Mutating a minibinder against gelsolin-like protein 2

The target is gelsolin-like protein 2 from Saccostrea cucullata.

Target sequence: MNSLPGILLNAAVVYTRDHEFYHALTEDDVPDEAENMKPKDLTVELFRLSDASGNLTFKVEKSGSVSTSDLDSKDVFIVDTKKDVFVWIGLETSVAERKNAITYAHKYLQKTDHPLLSVTCLSEGKHDRQIRMALSA

Starting binder sequence: SDRRRRRDDDDEAIEIIKFFLKVLRPRMQRLYRRIRRNPGGADNRRIRRRLNRLQSIYIELEQAAFALQ

Computed backbone of the complex, before any changes:
Amino acid sequence: MNSLPGILLNAAVVYTRDHEFYHALTEDDVPDEAENMKPKDLTVELFRLSDASGNLTFKVEKSGSVSTSDLDSKDVFIVDTKKDVFVWIGLETSVAERKNAITYAHKYLQKTDHPLLSVTCLSEGKHDRQIRMALSA
Amino acid sequence: SDRRRRRDDDDEAIEIIKFFLKVLRPRMQRLYRRIRRNPGGADNRRIRRRLNRLQSIYIELEQAAFALQ
């Protein structure tokens, strides 16, 4: 049974903005996406989000072959596998890096030919199996 | 406070948020496809504004779900 206080807390996020959001919630079945926008270039890309310089920077770290050894505990990384996007949060990241991680992933995706690929946020330690599986595919 | 009770509430909230994300995604995709299909379309400014509103909500929901993990 859902808790009313928990629902109300998160409902403030949900209820705030737009009648169109309410329309999405009240429609019966919304079919699964029949067609996804697919990237033309399938090269895997790794990005580093870091404030080690004093300001947040978002830069390509590597293209092509990406493994867990490329991930540094001090920073956030965004991996575009061209099937899915992963936001990986290192154990030693700053508050600024963590707070901005998902937003930077979507800002990047808006500029691509695949802006709605699924974004999954993973924490070092908690989701080690999941990031290994994501990079092995 | 009771860690188990708070954890259960957070898990329920995460599942509700994930449902909302699942509902929003196909609507956003239809809007992106309309812009892509007709790049010079007369309605594209309005479609982009609507898409930006939905994406703002989408990102807020993703951030909320991750914070509850």

All structures and changes in binding described here come from computational prediction, not from experiment.

The first mutant makes Q29L, E60L and E62I in the starting design, our initial reference, and it ranks far lower. In the reference, Q29 on binder helix 1 hydrogen-bonds to target N36 and the backbone of E35, while E62 on helix 2 hydrogen-bonds to target H106. Binder E60 has no consistent partner. Hydrophobic side chains cannot make those bonds, but the mutant cannot be placed reliably on the target, and no single mutation can be blamed.

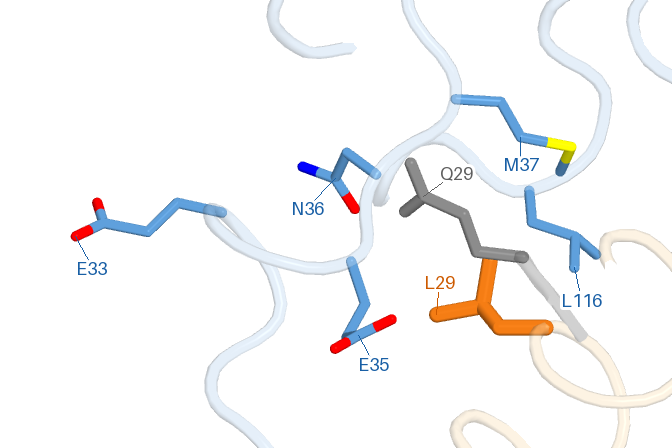
Q29L beside target E33, E35, N36, M37 and L116, with the old side chain in gray, the new one in orange and target residues in blue. Each close-up shows one of several predicted models, with close polar atoms joined by dashes; the text follows the consensus of the predictions, so the two can differ.

R7E, a charge reversal early in helix 1, leaves the ranking about where it was. Neither side chain engages the target consistently, which probably explains the indifference to charge. Elsewhere, binder R25 settles against target L116 and binder L54 against target E20, to no clear benefit. The reference stays.

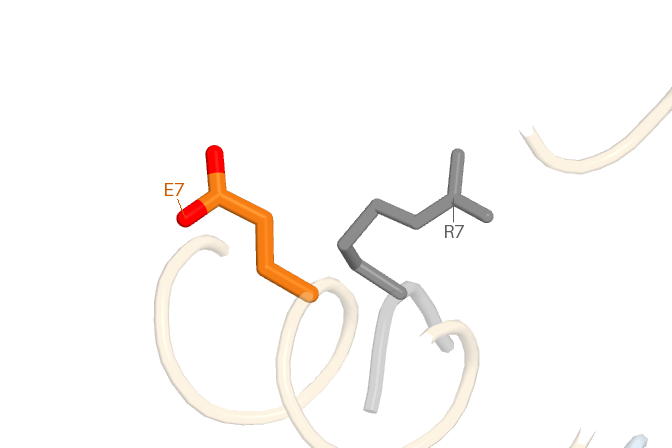
R7E on the binder, with no target residue near enough to draw.

With R25W, the modelled interface deteriorates sharply. The helix 1 arginine donates a hydrogen bond to the backbone of L116, in a target loop, and with tryptophan there the prediction finds no convincing binding mode. A rigid, bulky ring presumably cannot reach that backbone as the slender arginine does. Since this mutation stands alone, the loss belongs to position 25, and R25 is kept.

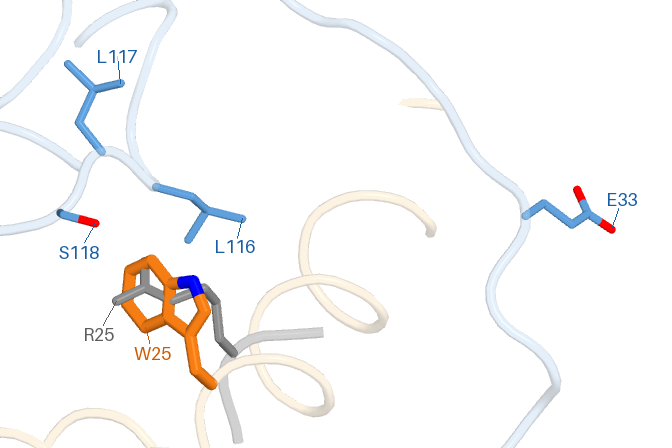
R25W with target E33, L116, L117 and S118.

R27H is neither favored nor disfavored by the calculation. On helix 1, R27 lies against target A24 and forms a salt bridge with target E27, and the shorter histidine holds on to neither. The binder shifts, bringing its I16 and F20 against target L8, and F20 against target A11 too. That hydrophobic contact may offset the lost ion pair, but the mutation is not adopted.

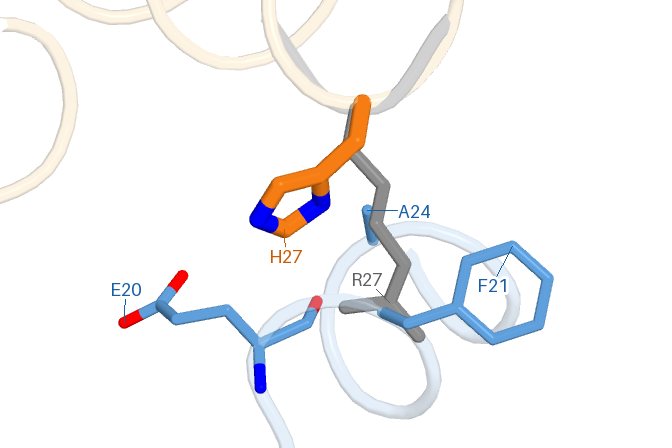
R27H near target E20, F21 and A24, with the old binder superposed on the new pose.

Combining F20R, R27H and Q29V is expected to hurt greatly. In the reference, binder F20 rests against target F21, and this mutant trades that aromatic pairing for a charge while also replacing the polar side chains at 27 and 29. No trustworthy pose results, so there are no new contacts to read. R27H was tolerated alone, which points toward the other mutations or the combination. All are dropped.

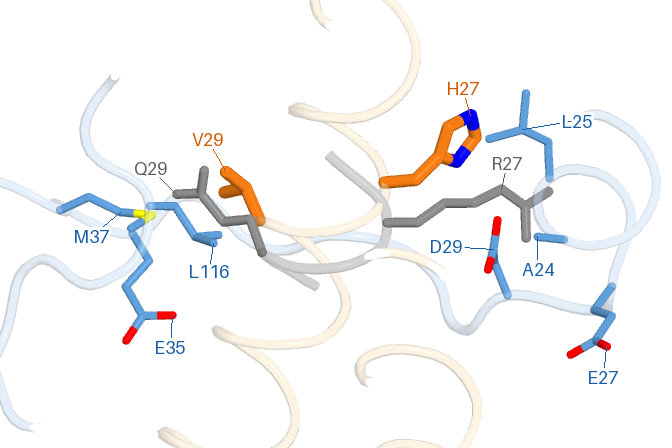
Q29V and R27H among target A24, L25, E27, E35, M37 and L116.

A13H ranks about level with the reference. The helix 1 alanine has no regular contact, and histidine only grazes target I7. Binder I16 and F20 pick up target I7 and L8 respectively, while binder E62 loses its packing against target H106. Position 13 looks peripheral, and the alanine stays.

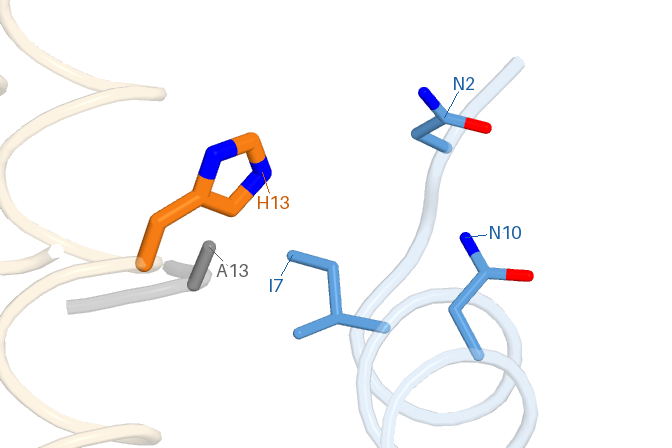
A13H near target N2, I7 and N10.

The mutant carrying Y32D, Y58R and Q63K ranks far higher. On helix 2, Y58 simply leaned on target H106, whereas R58 hydrogen-bonds to the backbone of target P115 and L117 and lies along L116. Arginine is well suited to the free carbonyls of a loop. On helix 1, D32 only brushes target M37 and L116, where the tyrosine covered both along with P115. K63 keeps the contact with target I102 but lacks the glutamine's hydrogen bond to T103.

The pose also shifts: binder Q55 moves its hydrogen bond from target Q110 to H106, and binder L54 and F66 reach target E20 and L122 respectively. R58 is the most plausible source of the gain, although it is never tested alone. All three mutations go into the new reference.

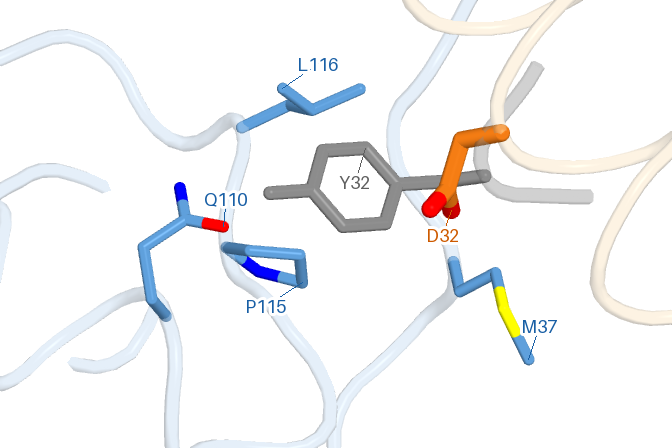
Y32D with target M37, Q110, P115 and L116.

D10I makes no appreciable difference to the ranking. The aspartate, early in helix 1, has no steady partner, while isoleucine reaches target L4. At the far end of the binder, Q69 loses a hydrogen bond to the backbone of target C121. These changes may cancel, and the mutation is left behind.

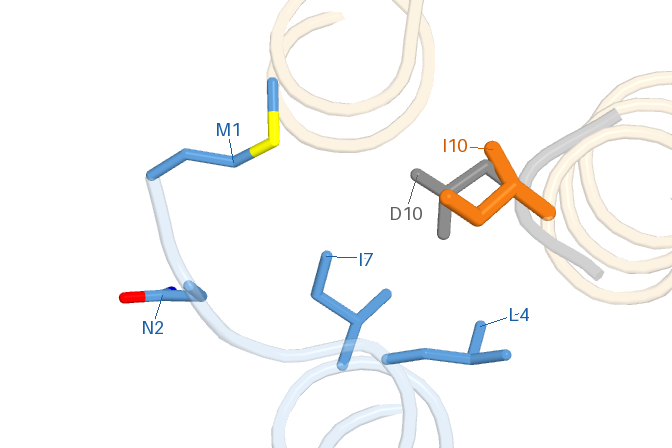
D10I near target M1, N2, L4 and I7.

Q29I is favored by the calculation. In the current reference the glutamine touches target E35 and L116 without the hydrogen bonds it made at the start. Isoleucine instead sits against target M37 and L116, a hydrophobic patch that likely suits it better, and binder E62 gains contact with target V119. Leucine and valine at 29 appeared in much poorer mutants, but with other mutations and on the starting design, so they need not contradict this. I29 joins the reference.

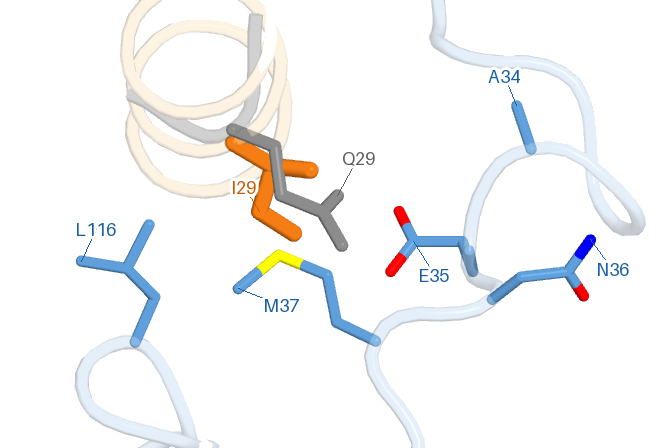
Q29I with target A34, E35, N36, M37 and L116.

L54E, I59P and E62D, all on helix 2, together rank lower. Binder L54 lay against target E20, but E54 meets target V14 and puts a negative charge near target D18. P59 still touches target H106, although proline tends to strain a helix. D62 keeps the hydrogen bond to H106 but no longer reaches target V119. The binder shifts, and its F20 and L24 leave target F21 for A11 and Y15. Repulsion, strain and shorter reach could all contribute, and none of these mutations is kept.

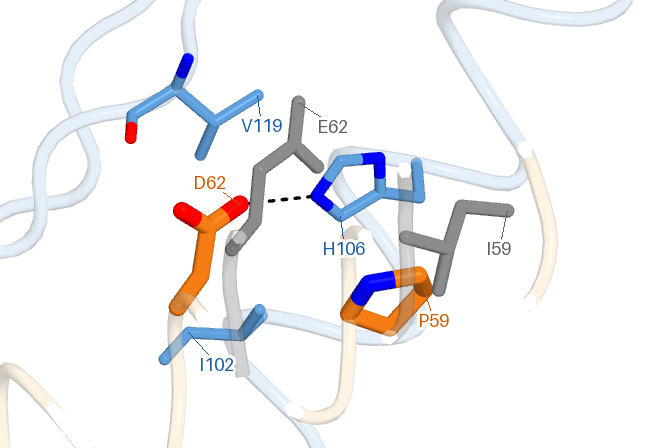
E62D and I59P beside target I102, H106 and V119.

With F66V, the modelled interface improves. The phenylalanine, late in helix 2, spreads over target I89, C121, L122 and S123, while valine tucks against I102 and C121. Binder R25 gains contact with target S118, and binder R58 with target H106. Binder Q69 exchanges its backbone hydrogen bond to target C121 for packing. The smaller side chain may let both helices seat more snugly, and V66 is carried into the reference.

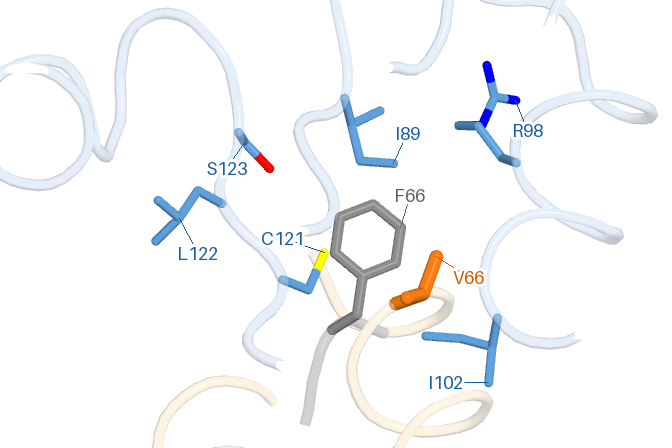
F66V among target I89, R98, I102, C121, L122 and S123.

R50K is expected neither to help nor to hurt. Lysine preserves this helix 2 position's salt bridge to target E20 and adds one to target E27, but binder R27 loses its bridges to those same glutamates. The acidic patch seems merely to change partners, so the reference retains R50.

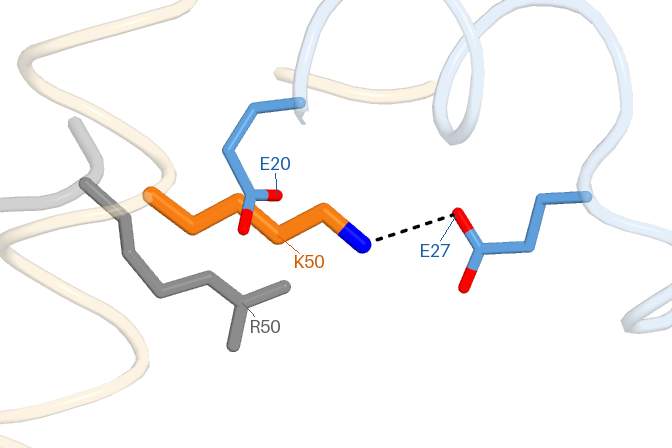
R50K with target E20 and E27.

Together, R7E, P26R and A64R leave the modelled interface about as good as before. R7E removes a positive charge from the vicinity of target K126, but the glutamate forms no lasting contact. On helix 1, R26 touches target V30 as the proline did, and on helix 2, R64 only skims target N2 and I7. Little is gained or lost, and the reference is unchanged.

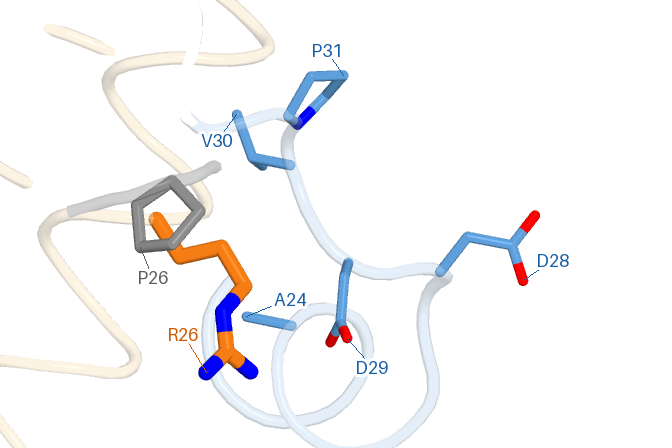
P26R near target A24, D28, D29, V30 and P31.

On its own, A64R ranks much the same as the reference. Neither alanine nor arginine holds a contact with the target here. Binder F20 loses target F21, and binder R27 loses its packing with target A24 and its salt bridge to E27. The contacts do not explain why these losses go unpenalized. A64 stays.

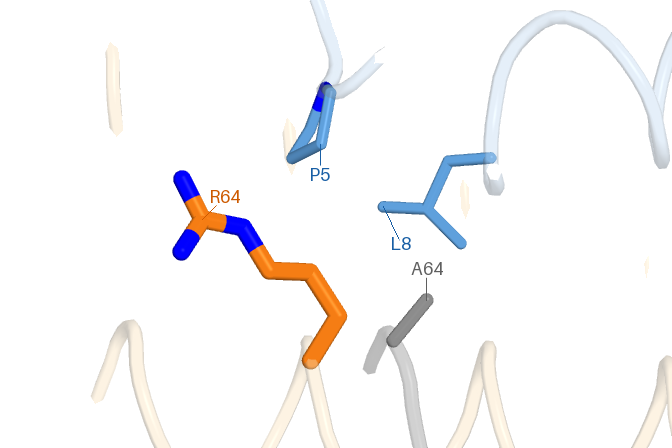
A64R with target P5 and L8.

The calculation is indifferent to the combination of R27H, I59V and Q69L. H27 gives up the arginine's salt bridges to target E20 and E27 and hydrogen-bonds to target Y15 instead. V59 stays against target H106, and L69 extends the binder's terminal contact from target C121 to L122 and S123. As the pose shifts, binder F20 and V23 lose contacts with the target helix spanning F21 to L25, while binder I16 finds target L8. It looks like an even trade, and it is not carried forward.

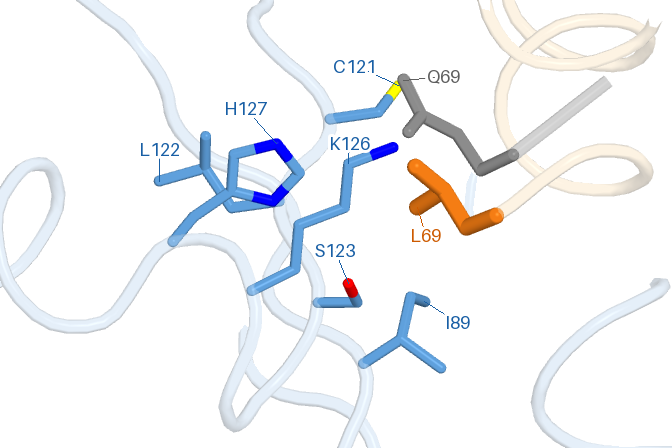
Q69L near target I89, C121, L122, S123, K126 and H127.

The mutant with R25V, R58S and E62Q is strongly disfavored. Both arginines hydrogen-bond to the backbone of the target loop from P115 to L117, and neither short replacement keeps any steady contact. Binder Q55 also loses its hydrogen bond to target H106. Q62 reproduces the glutamate's contacts with target I102, H106 and V119, so the missing arginines are the likelier cause, in keeping with R25W. The reference stands.

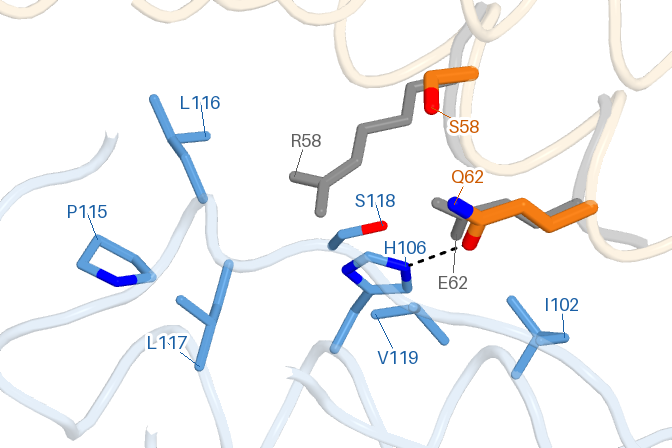
E62Q and R58S with target I102, H106 and the stretch from P115 to V119.

The best design overall carries Q29I, Y32D, Y58R, Q63K and F66V. It ranks far above the start, and its interface is predicted with confidence.

Final binder sequence: SDRRRRRDDDDEAIEIIKFFLKVLRPRMIRLDRRIRRNPGGADNRRIRRRLNRLQSIRIELEKAAVALQ

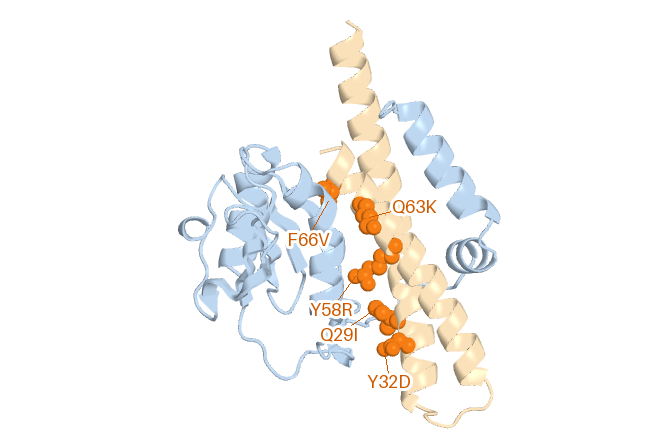
The whole final complex, with the target in pale blue, the binder in pale orange and side chains that differ from the start as orange spheres.

Above all, the predictions favor a binder that grips the target loop from P115 to S118. Arginines at binder positions 25 and 58 donate hydrogen bonds to its backbone, with the more direct evidence for 25. Hydrophobic M28 and I29 on the binder cover target L116, and I29 also reaches M37. At binder position 66, compact valine is favored over phenylalanine against target I102 and C121.

The favored design also meets target H106 with hydrogen-bonding side chains at binder 55 and 62, and target Y15 and F21 with hydrophobic ones at 20, 24, 57 and 61. Basic residues at binder 27, 30, 50 and 53 face the acidic patch of target D18, E20 and E27, though histidine at 27 and lysine at 50 are tolerated. The mutations tried at binder 7, 10, 13 and 64 offer no predicted gain.

The clearest thing to avoid is tryptophan at binder position 25. On the less certain evidence of combined mutations, the predictions also argue against short side chains at 25 and 58, a charge at 20, a hydrophobic residue at 62, an acid at 54 near target D18, and proline within helix 2.